# Swapping side chains on a minibinder for a Rhodococcus protein

An arginine on a target loop does double duty at this site: its side chain forms a salt bridge with the starting binder, while its backbone pairs with a binder strand. It belongs to a DUF2267 domain-containing protein from Rhodococcus, and its partner is a 64-residue minibinder.

Target: MSAMSLSARVQKLFDAANSAGRTDTAESVAAAVGAALSRTLSRADIQALLDGADTPDNEVLTAVAAHFEAPASYLTGTPEEQADYDAQLDFYFSLTTSQLSTIALRARNANMPSAAVNALTNLINETHEKYGDPNGQDS

Starting binder: SIRWVLRIRRGDRVEEQLLVFDTPADIERNARRIAAGIYSLRYGGSLEVFDPDDPDDPWLSLEN

Backbone model:
């Protein structure tokens, strides 16, 4: 599997949330996580995580993952565990490039096997490459 | 047994397919069915993939 850095995985969570219409920022995440843990966290703490300059403890990482409705293992787990959730995120991003209206994806509570999600992502990407030219071919 | 329903709406017509994901062959076959359904939405309609025991909370819901 691709070895994404922790900061890259956190950025991916921000990107997915923004694509879903959320307005998460380093400041808002720091506030939400700090409140959830009854700890003082600042924008700078979350920004340092995003910049790869500092890694907070696992309690904070778990709460960051929870804020984005992602499993804690995406930020604290093994490469295999991280790959499972990456599959869901990659599928989500593949759908957004298809320009379909209104997408609901409930990956965090779904019992859909990761192997099926990976196969779908590959099929979507292959289909987009073949049929992603101007819609004239598809019409 | 892992079972999902693929539902596709076209106008007033609704088509449903039970998808079983128990073997690698099942996974490949049913991933292709879902992908084909997604791509068919270019012509209009809607698609859901849901647990038959929890149909009001679909894993995937798309429309065009």
């Amino acid at each position: 599997m691709s070895a994404m850095s922790l900061s890259a995985r956190v950025q991916k969570l921000f990107d997915a949330a923004n694509s879903a219409g959320r307005t998460d920022t380093a400041e808002s995440v720091a506030a939400a996580v700090g409140a959830a843990l009854s700890r003082t966290l600042s924008r700078a703490d979350i920004q340092a995580l995003l910049d790869g300059a500092d890694t907070p403890d696992n309690e904070v990482l778990t709460a960051v993952a929870a804020h984005f409705e992602a499993p804690a293992s995406y930020l604290t787990g093994t490469p295999e565990e991280q790959a499972d959730y990456d599959a869901q995120l990659d599928f989500y991003f593949s759908l957004t490039t298809s320009q379909l209206s209104t997408i609901a994806l409930r990956a965090r509570n779904a019992n859909m096997p990761s192997a099926a999600v990976n196969a779908l992502t590959n099929l979507i990407n292959e289909t987009h490459e073949k049929y992603g030219d101007p819609n004239g071919q598809d019409s | 047994s892992i079972r999902w329903v693929l539902r596709i709406r076209r106008g007033d017509r609704v088509e449903e397919q039970l998808l079983v994901f128990d073997t690698p062959a099942d996974i490949e076959r049913n991933a292709r069915r879902i992908a084909a359904g997604i791509y068919s939405l270019r012509y209009g309609g809607s698609l859901e993939v849901f647990d038959p025991d929890d149909p009001d909370d679909p894993w995937l819901s798309l429309e065009n």

All structures and binding effects here are computed, not measured. Each candidate is compared with the parent sequence, the best design so far. Swapped residues are the binder's, and their contacts are the target's.

## Ala31Asp/Leu60Val/Glu63Asp

Helix residue Ala31 touches Ala119 and Leu120. On the binder's last strand, Leu60 meets Phe91 and Glu63 hydrogen-bonds to Ser101. These swaps greatly weaken predicted binding. No reliable binding arrangement emerges, perhaps because aspartate puts a charge against a nonpolar surface.

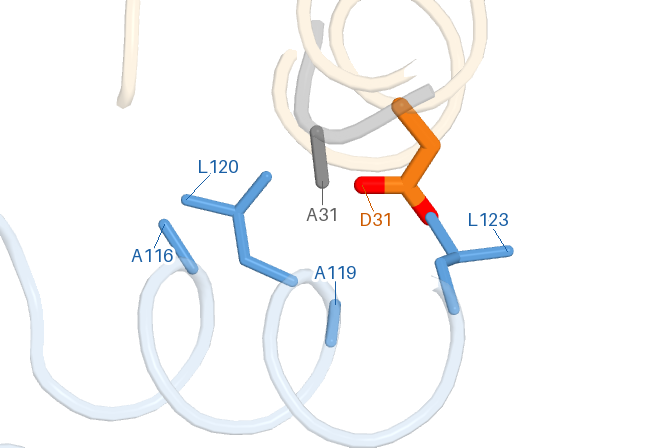
Ala31Asp overlaid on the parent's pose near target Ala119 and Leu120, with the old side chain gray, the new orange and target residues blue. Only one of the repeated predictions is pictured each time, with dashes for its possible hydrogen bonds; the text counts only contacts that most of the models share.

## Glu28Asp/Ala31Gln/Ala35Tyr/Pro58Glu

Ala31 and Ala35 face Ala119, Leu120 and Leu123, while Glu28 grazes Ala119 and Pro58 grazes Arg106. Once these swaps are introduced, the modelled interaction weakens sharply. The binder's placement becomes uncertain; larger side chains may not fit between the helices.

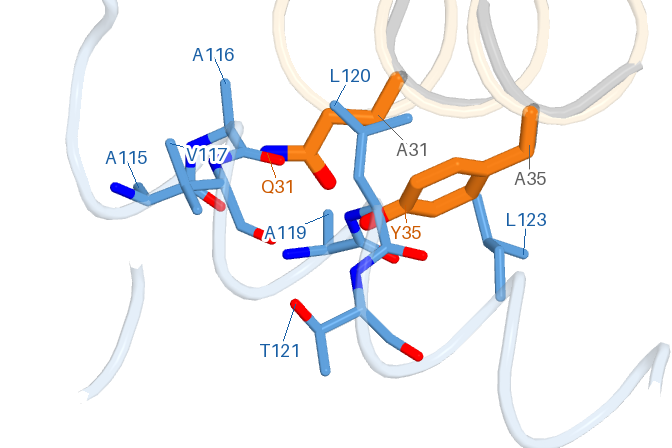
Ala35Tyr and Ala31Gln overlaid on the parent's pose near target Ala119, Leu120 and Leu123.

## Leu62Ile

Strand residue Leu62 rests against Leu95 and Ile103. Introducing isoleucine is predicted to raise binding greatly, making this the parent sequence. Ile62 touches Leu100 and Ile103, and hydrogen bonds appear elsewhere to target Ser101, Thr102 and Arg106. Isoleucine's branch near the backbone may steady the strand.

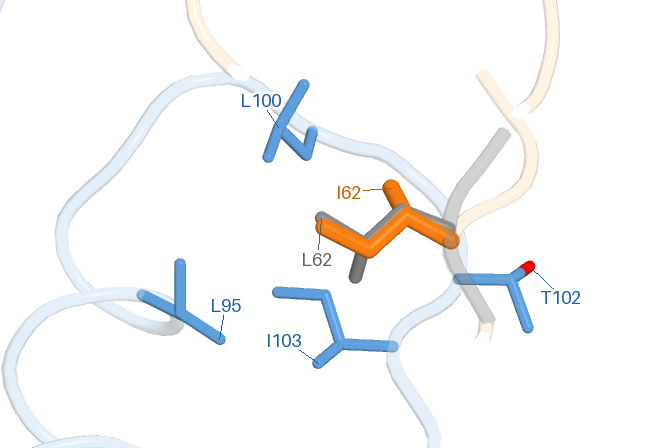
Leu62Ile beside target Leu95, Leu100 and Ile103.

## Ile27Lys/Arg42Gln/Ser61Pro/Ile62Tyr

Ile27 touches Ala115 and Ala116, Arg42 has no steady partner, Ser61 pairs with Ala104, and Ile62 meets Leu100 and Ile103. The swaps severely weaken predicted binding, leaving no dependable pose. Proline, lacking a backbone NH, could break the strand pairing, and lysine suits a nonpolar patch poorly.

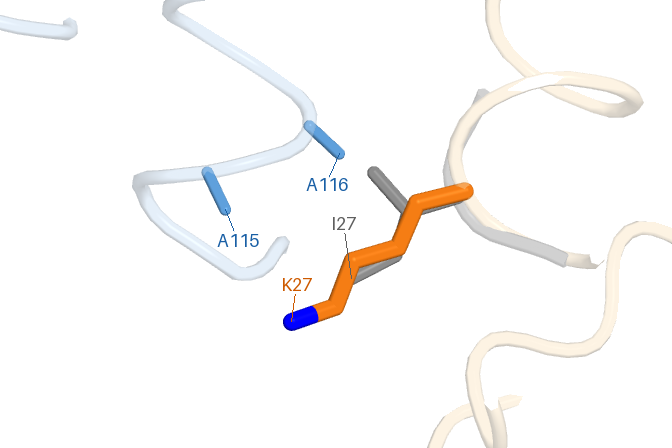
Ile27Lys overlaid on the parent's pose near target Ala115 and Ala116.

## Ile2Lys/Trp4Phe/Ser61Ile/Asn64Ala

Ile2 and Trp4 cover the target loop from Asn111 to Pro113. Ser61 pairs with Ala104, and Asn64 touches Leu100 and hydrogen-bonds to Ser101. With these swaps in place, the computed interaction weakens greatly. Lys2 gains a hydrogen bond to Asn111 and positions 4 and 61 keep their contacts, but Ala64 only brushes Ser101. Losing asparagine's bonds may contribute.

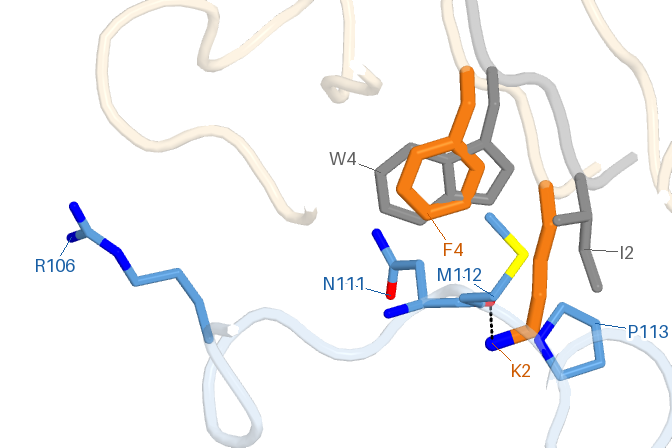
Trp4Phe and Ile2Lys beside target Asn111, Met112 and Pro113.

## Trp4Phe/Ile8Arg/Tyr39Leu/Glu63Gln

Trp4 touches Asn111 and Met112, Ile8 has no steady partner, helix residue Tyr39 meets Thr127 and Tyr131, and Glu63 pairs with Thr102. Introducing these swaps raises predicted binding, and all carry forward. Leu39 now meets Ile124 and Thr127, while the other swapped positions' contacts are unchanged. Leucine may fit the target helix better, though its effect is not isolated.

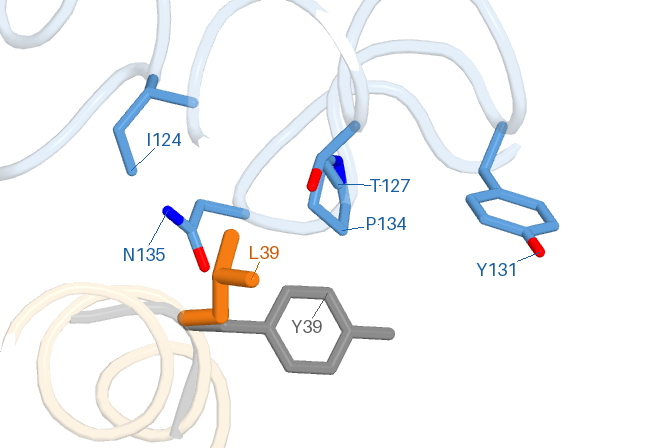
Tyr39Leu beside target Ile124, Thr127 and Tyr131.

## Arg42Lys

Loop residue Arg42 now lies against Asn135. The swap leaves predicted binding essentially unchanged, and the parent sequence stays. Lysine keeps the charge but has no steady partner, suggesting that this contact matters little.

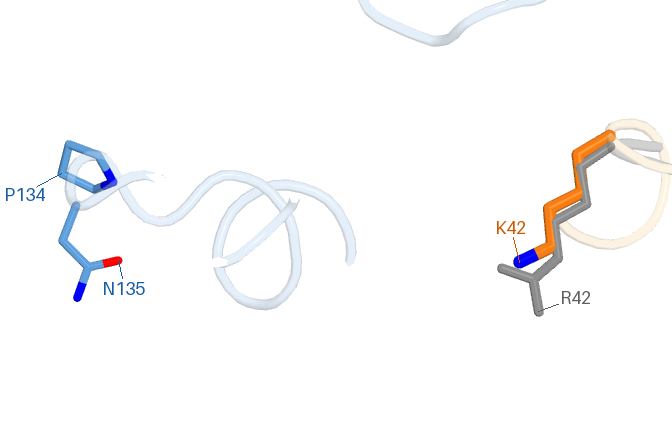
Arg42Lys near target Pro134 and Asn135.

## Phe4Ile/Arg32Ile/Leu41Ile/Asn64Val

Phe4 touches Asn111 and Met112, Arg32 meets Leu123, Leu41 grazes Leu100, and Asn64 bonds to Ser101. Once these swaps are made, the predicted interaction weakens drastically. Without a trustworthy pose, the contacts cannot say why.

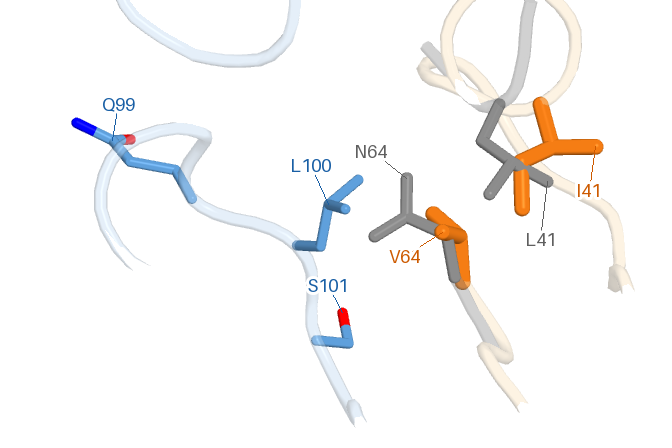
Asn64Val and Leu41Ile overlaid on the parent's pose near target Gln99, Leu100 and Ser101.

## Leu41Thr

Loop residue Leu41 only skims Leu100. Introducing threonine is expected to lower binding. Thr41 brushes Gln99 and Ser101, while binder Ile62 loses Leu95 and Leu100. Leucine may therefore support the neighbouring nonpolar packing.

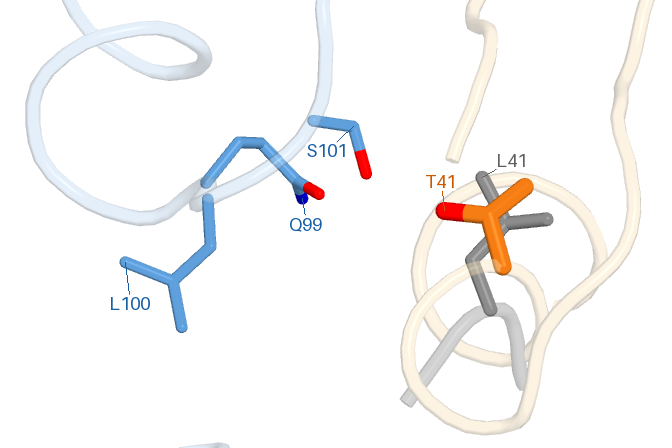
Leu41Thr near target Gln99, Leu100 and Ser101.

## Asn64Val

The binder's terminal Asn64 touches Leu100 and hydrogen-bonds to Ser101. Valine weakens predicted binding. It makes only glancing contact with Ser101, and its side chain cannot hydrogen-bond, which likely explains the loss.

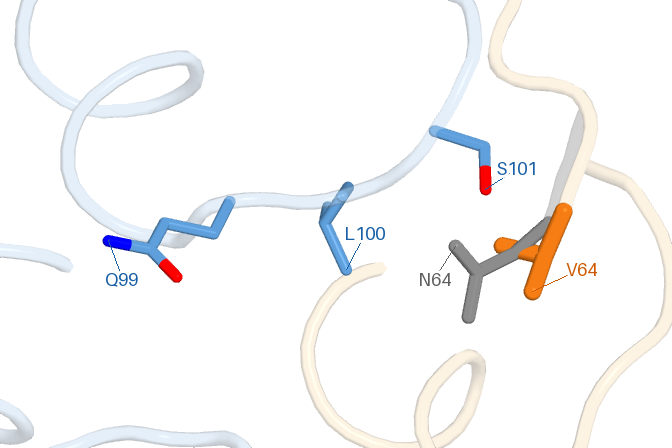
Asn64Val near target Gln99, Leu100 and Ser101.

## Arg10His/Tyr43Lys/Ile62Leu

Arg10 and Tyr43 have no steady partners, while Ile62 touches Leu95, Leu100 and Ile103. Once these swaps are introduced, the modelled interaction strengthens, giving a new parent sequence.

Leu62 keeps Leu100 and Ile103, His10 has no steady contact, and Lys43 skims the target's tail from Asn135 to Asp138. Binder Ile38, Leu39 and Leu41 gain contacts with Asn135, Pro134 and Leu100 respectively, although Asn64 loses its Ser101 bonds. Since isoleucine beat leucine on its own, the gain may come from engaging the tail rather than from the reversal.

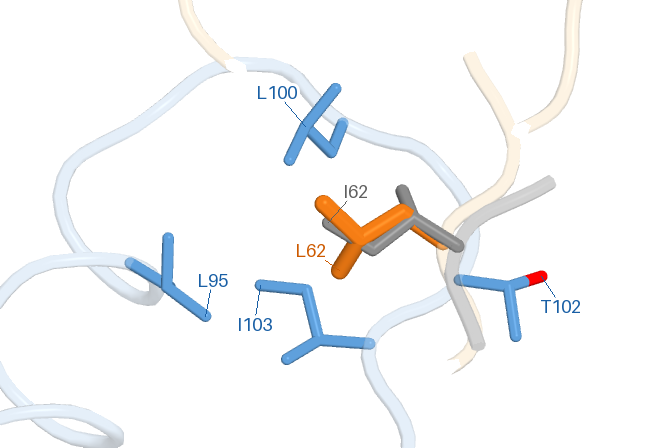
Ile62Leu beside target Leu95, Leu100 and Ile103.

## Leu60Ile

Strand residue Leu60 leans on Phe91. Introducing isoleucine lowers predicted binding steeply. Ile60 keeps Phe91 and adds Leu105, but binder Leu39 loses Pro134, and Leu41 loses Leu100 and Asn135. The altered branching may shift packing across the interface.

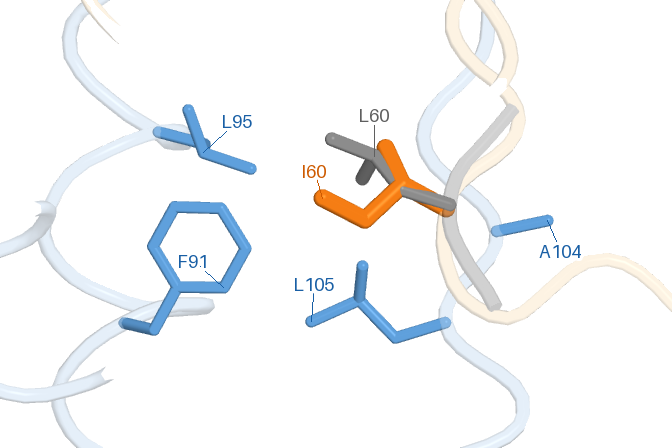
Leu60Ile beside target Phe91 and Leu105.

## Phe4Val/Leu39Gln/Arg42Gln/Leu62Phe

Phe4 touches Asn111 and Met112; Leu39, Thr127 and Pro134; Arg42, Ser139; and Leu62, Leu100 and Ile103. These swaps greatly weaken computed binding. No convincing pose remains, possibly because several nonpolar contacts change at once.

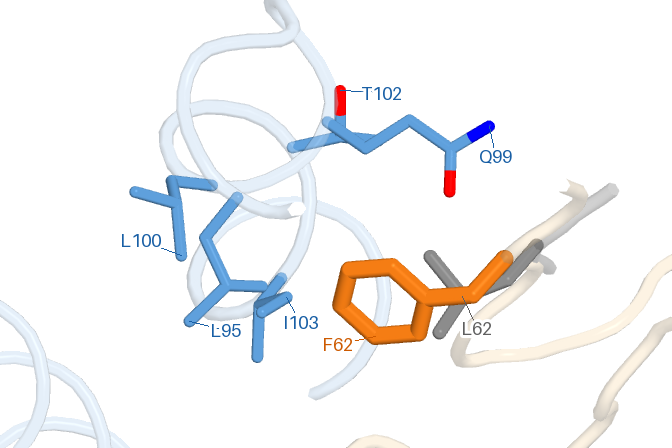
Leu62Phe with target Leu95, Leu100 and Ile103.

## Arg32Trp/Leu39Tyr/Val49Tyr

Arg32 meets Leu123, Leu39 touches Thr127 and Pro134, and strand residue Val49 grazes Met112. Once the aromatics are introduced, the predicted interaction weakens sharply. The binder's position is unresolved, and crowding is a plausible cause.

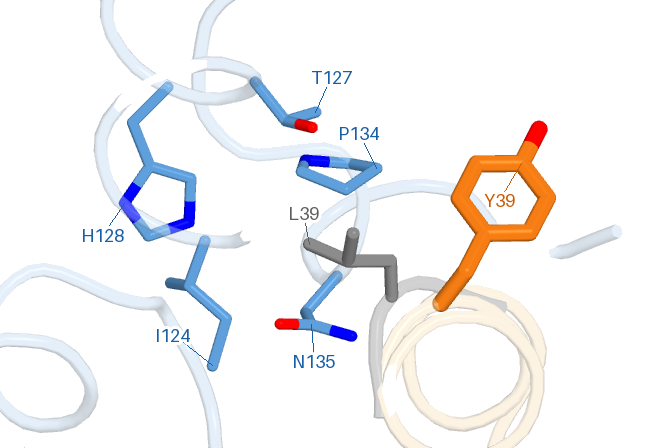
Leu39Tyr overlaid on the parent's pose near target Ile124, Thr127 and Pro134.

## Arg32Lys/Leu39Gln/Arg42Asp

Arg32 lies against Leu123, Leu39 against Thr127 and Pro134, and Arg42 against Ser139. Introducing these swaps is predicted to lower binding greatly. Lys32 keeps Leu123, and Gln39 touches Ile124 and hydrogen-bonds to Thr127, but contacts with Pro134, Asn135 and Ser139 are lost. Asp42 has no steady partner and may repel target Asp138.

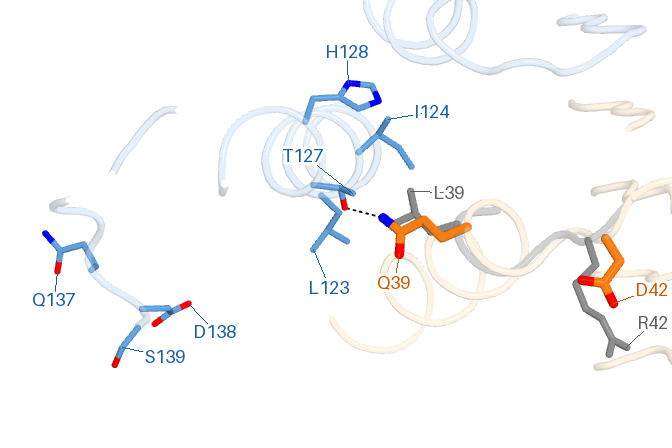
Leu39Gln and Arg42Asp with target Ile124, Thr127, Asp138 and Ser139.

## Phe21Met/Leu62Ile/Gln63Glu

Loop residue Phe21 covers Met112, Pro113 and Ala116, Leu62 meets Leu100 and Ile103, and Gln63 pairs with Ser101 and Thr102. The swaps severely weaken predicted binding, and the pose becomes unreliable. Ile62 and Glu63 coexisted in an earlier parent, so losing the phenylalanine ring is the main suspect, though unproven.

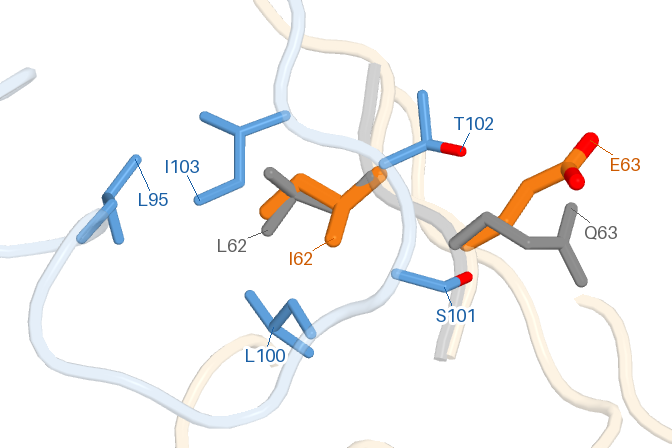
Leu62Ile and Gln63Glu overlaid on the parent's pose near target Leu100, Ser101, Thr102 and Ile103.

## Leu62Phe

Leu62 nestles against Leu100 and Ile103. Once phenylalanine is introduced, the modelled interaction weakens greatly. The binder cannot be placed with confidence, suggesting that the ring is too bulky, in line with the other aromatic swaps here.

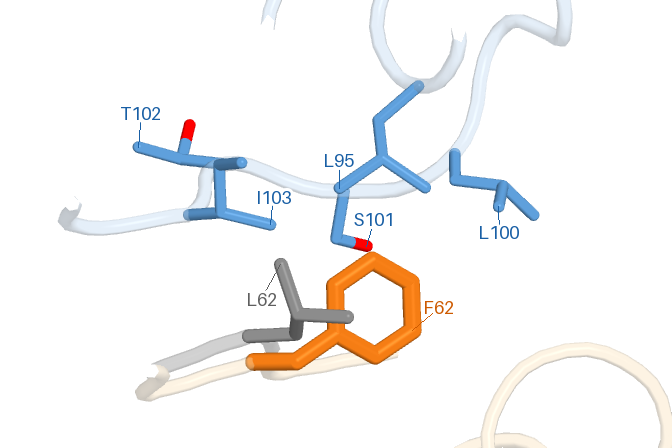
Leu62Phe with target Leu95, Leu100 and Ile103.

## What this target wants

The best design is the Arg10His/Tyr43Lys/Ile62Leu candidate. It differs from the start by Trp4Phe/Ile8Arg/Arg10His/Tyr39Leu/Tyr43Lys/Glu63Gln and is predicted to bind far better, with a confidently modelled interface.

Final binder: SIRFVLRRRHGDRVEEQLLVFDTPADIERNARRIAAGILSLRKGGSLEVFDPDDPDDPWLSLQN

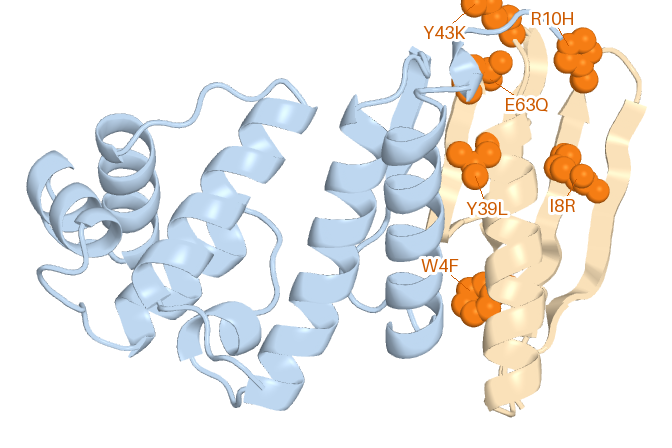
The final complex, with the target pale blue, the binder pale orange and side chains that differ from the start as orange spheres.

The predictions favor a binder strand whose backbone at positions 59, 61 and 63 pairs with the target between Ser101 and Arg106. Binder Trp59 sits among Phe91, Leu105, Met112 and Leu120, and Asp57 forms the salt bridge to Arg106, though neither is varied here. Position 60 prefers leucine to isoleucine, 62 suits either, and 64 prefers asparagine to valine.

They also favor a largely nonpolar helix face on the binder, with alanines at 31 and 35, isoleucines at 27, 34 and 38, and leucine at 39, although those that are varied change only in combination. Binder Phe4 and Phe21 cover the target loop around Met112, and Leu41 reaches Leu100 and Asn135.

The clearest predicted liabilities are phenylalanine at 62 and isoleucine at 60, followed by threonine at 41 and valine at 64. More tentatively, the predictions argue against charge or bulk at the helix alanines, proline in the pairing strand, and an acidic side chain near the target's tail.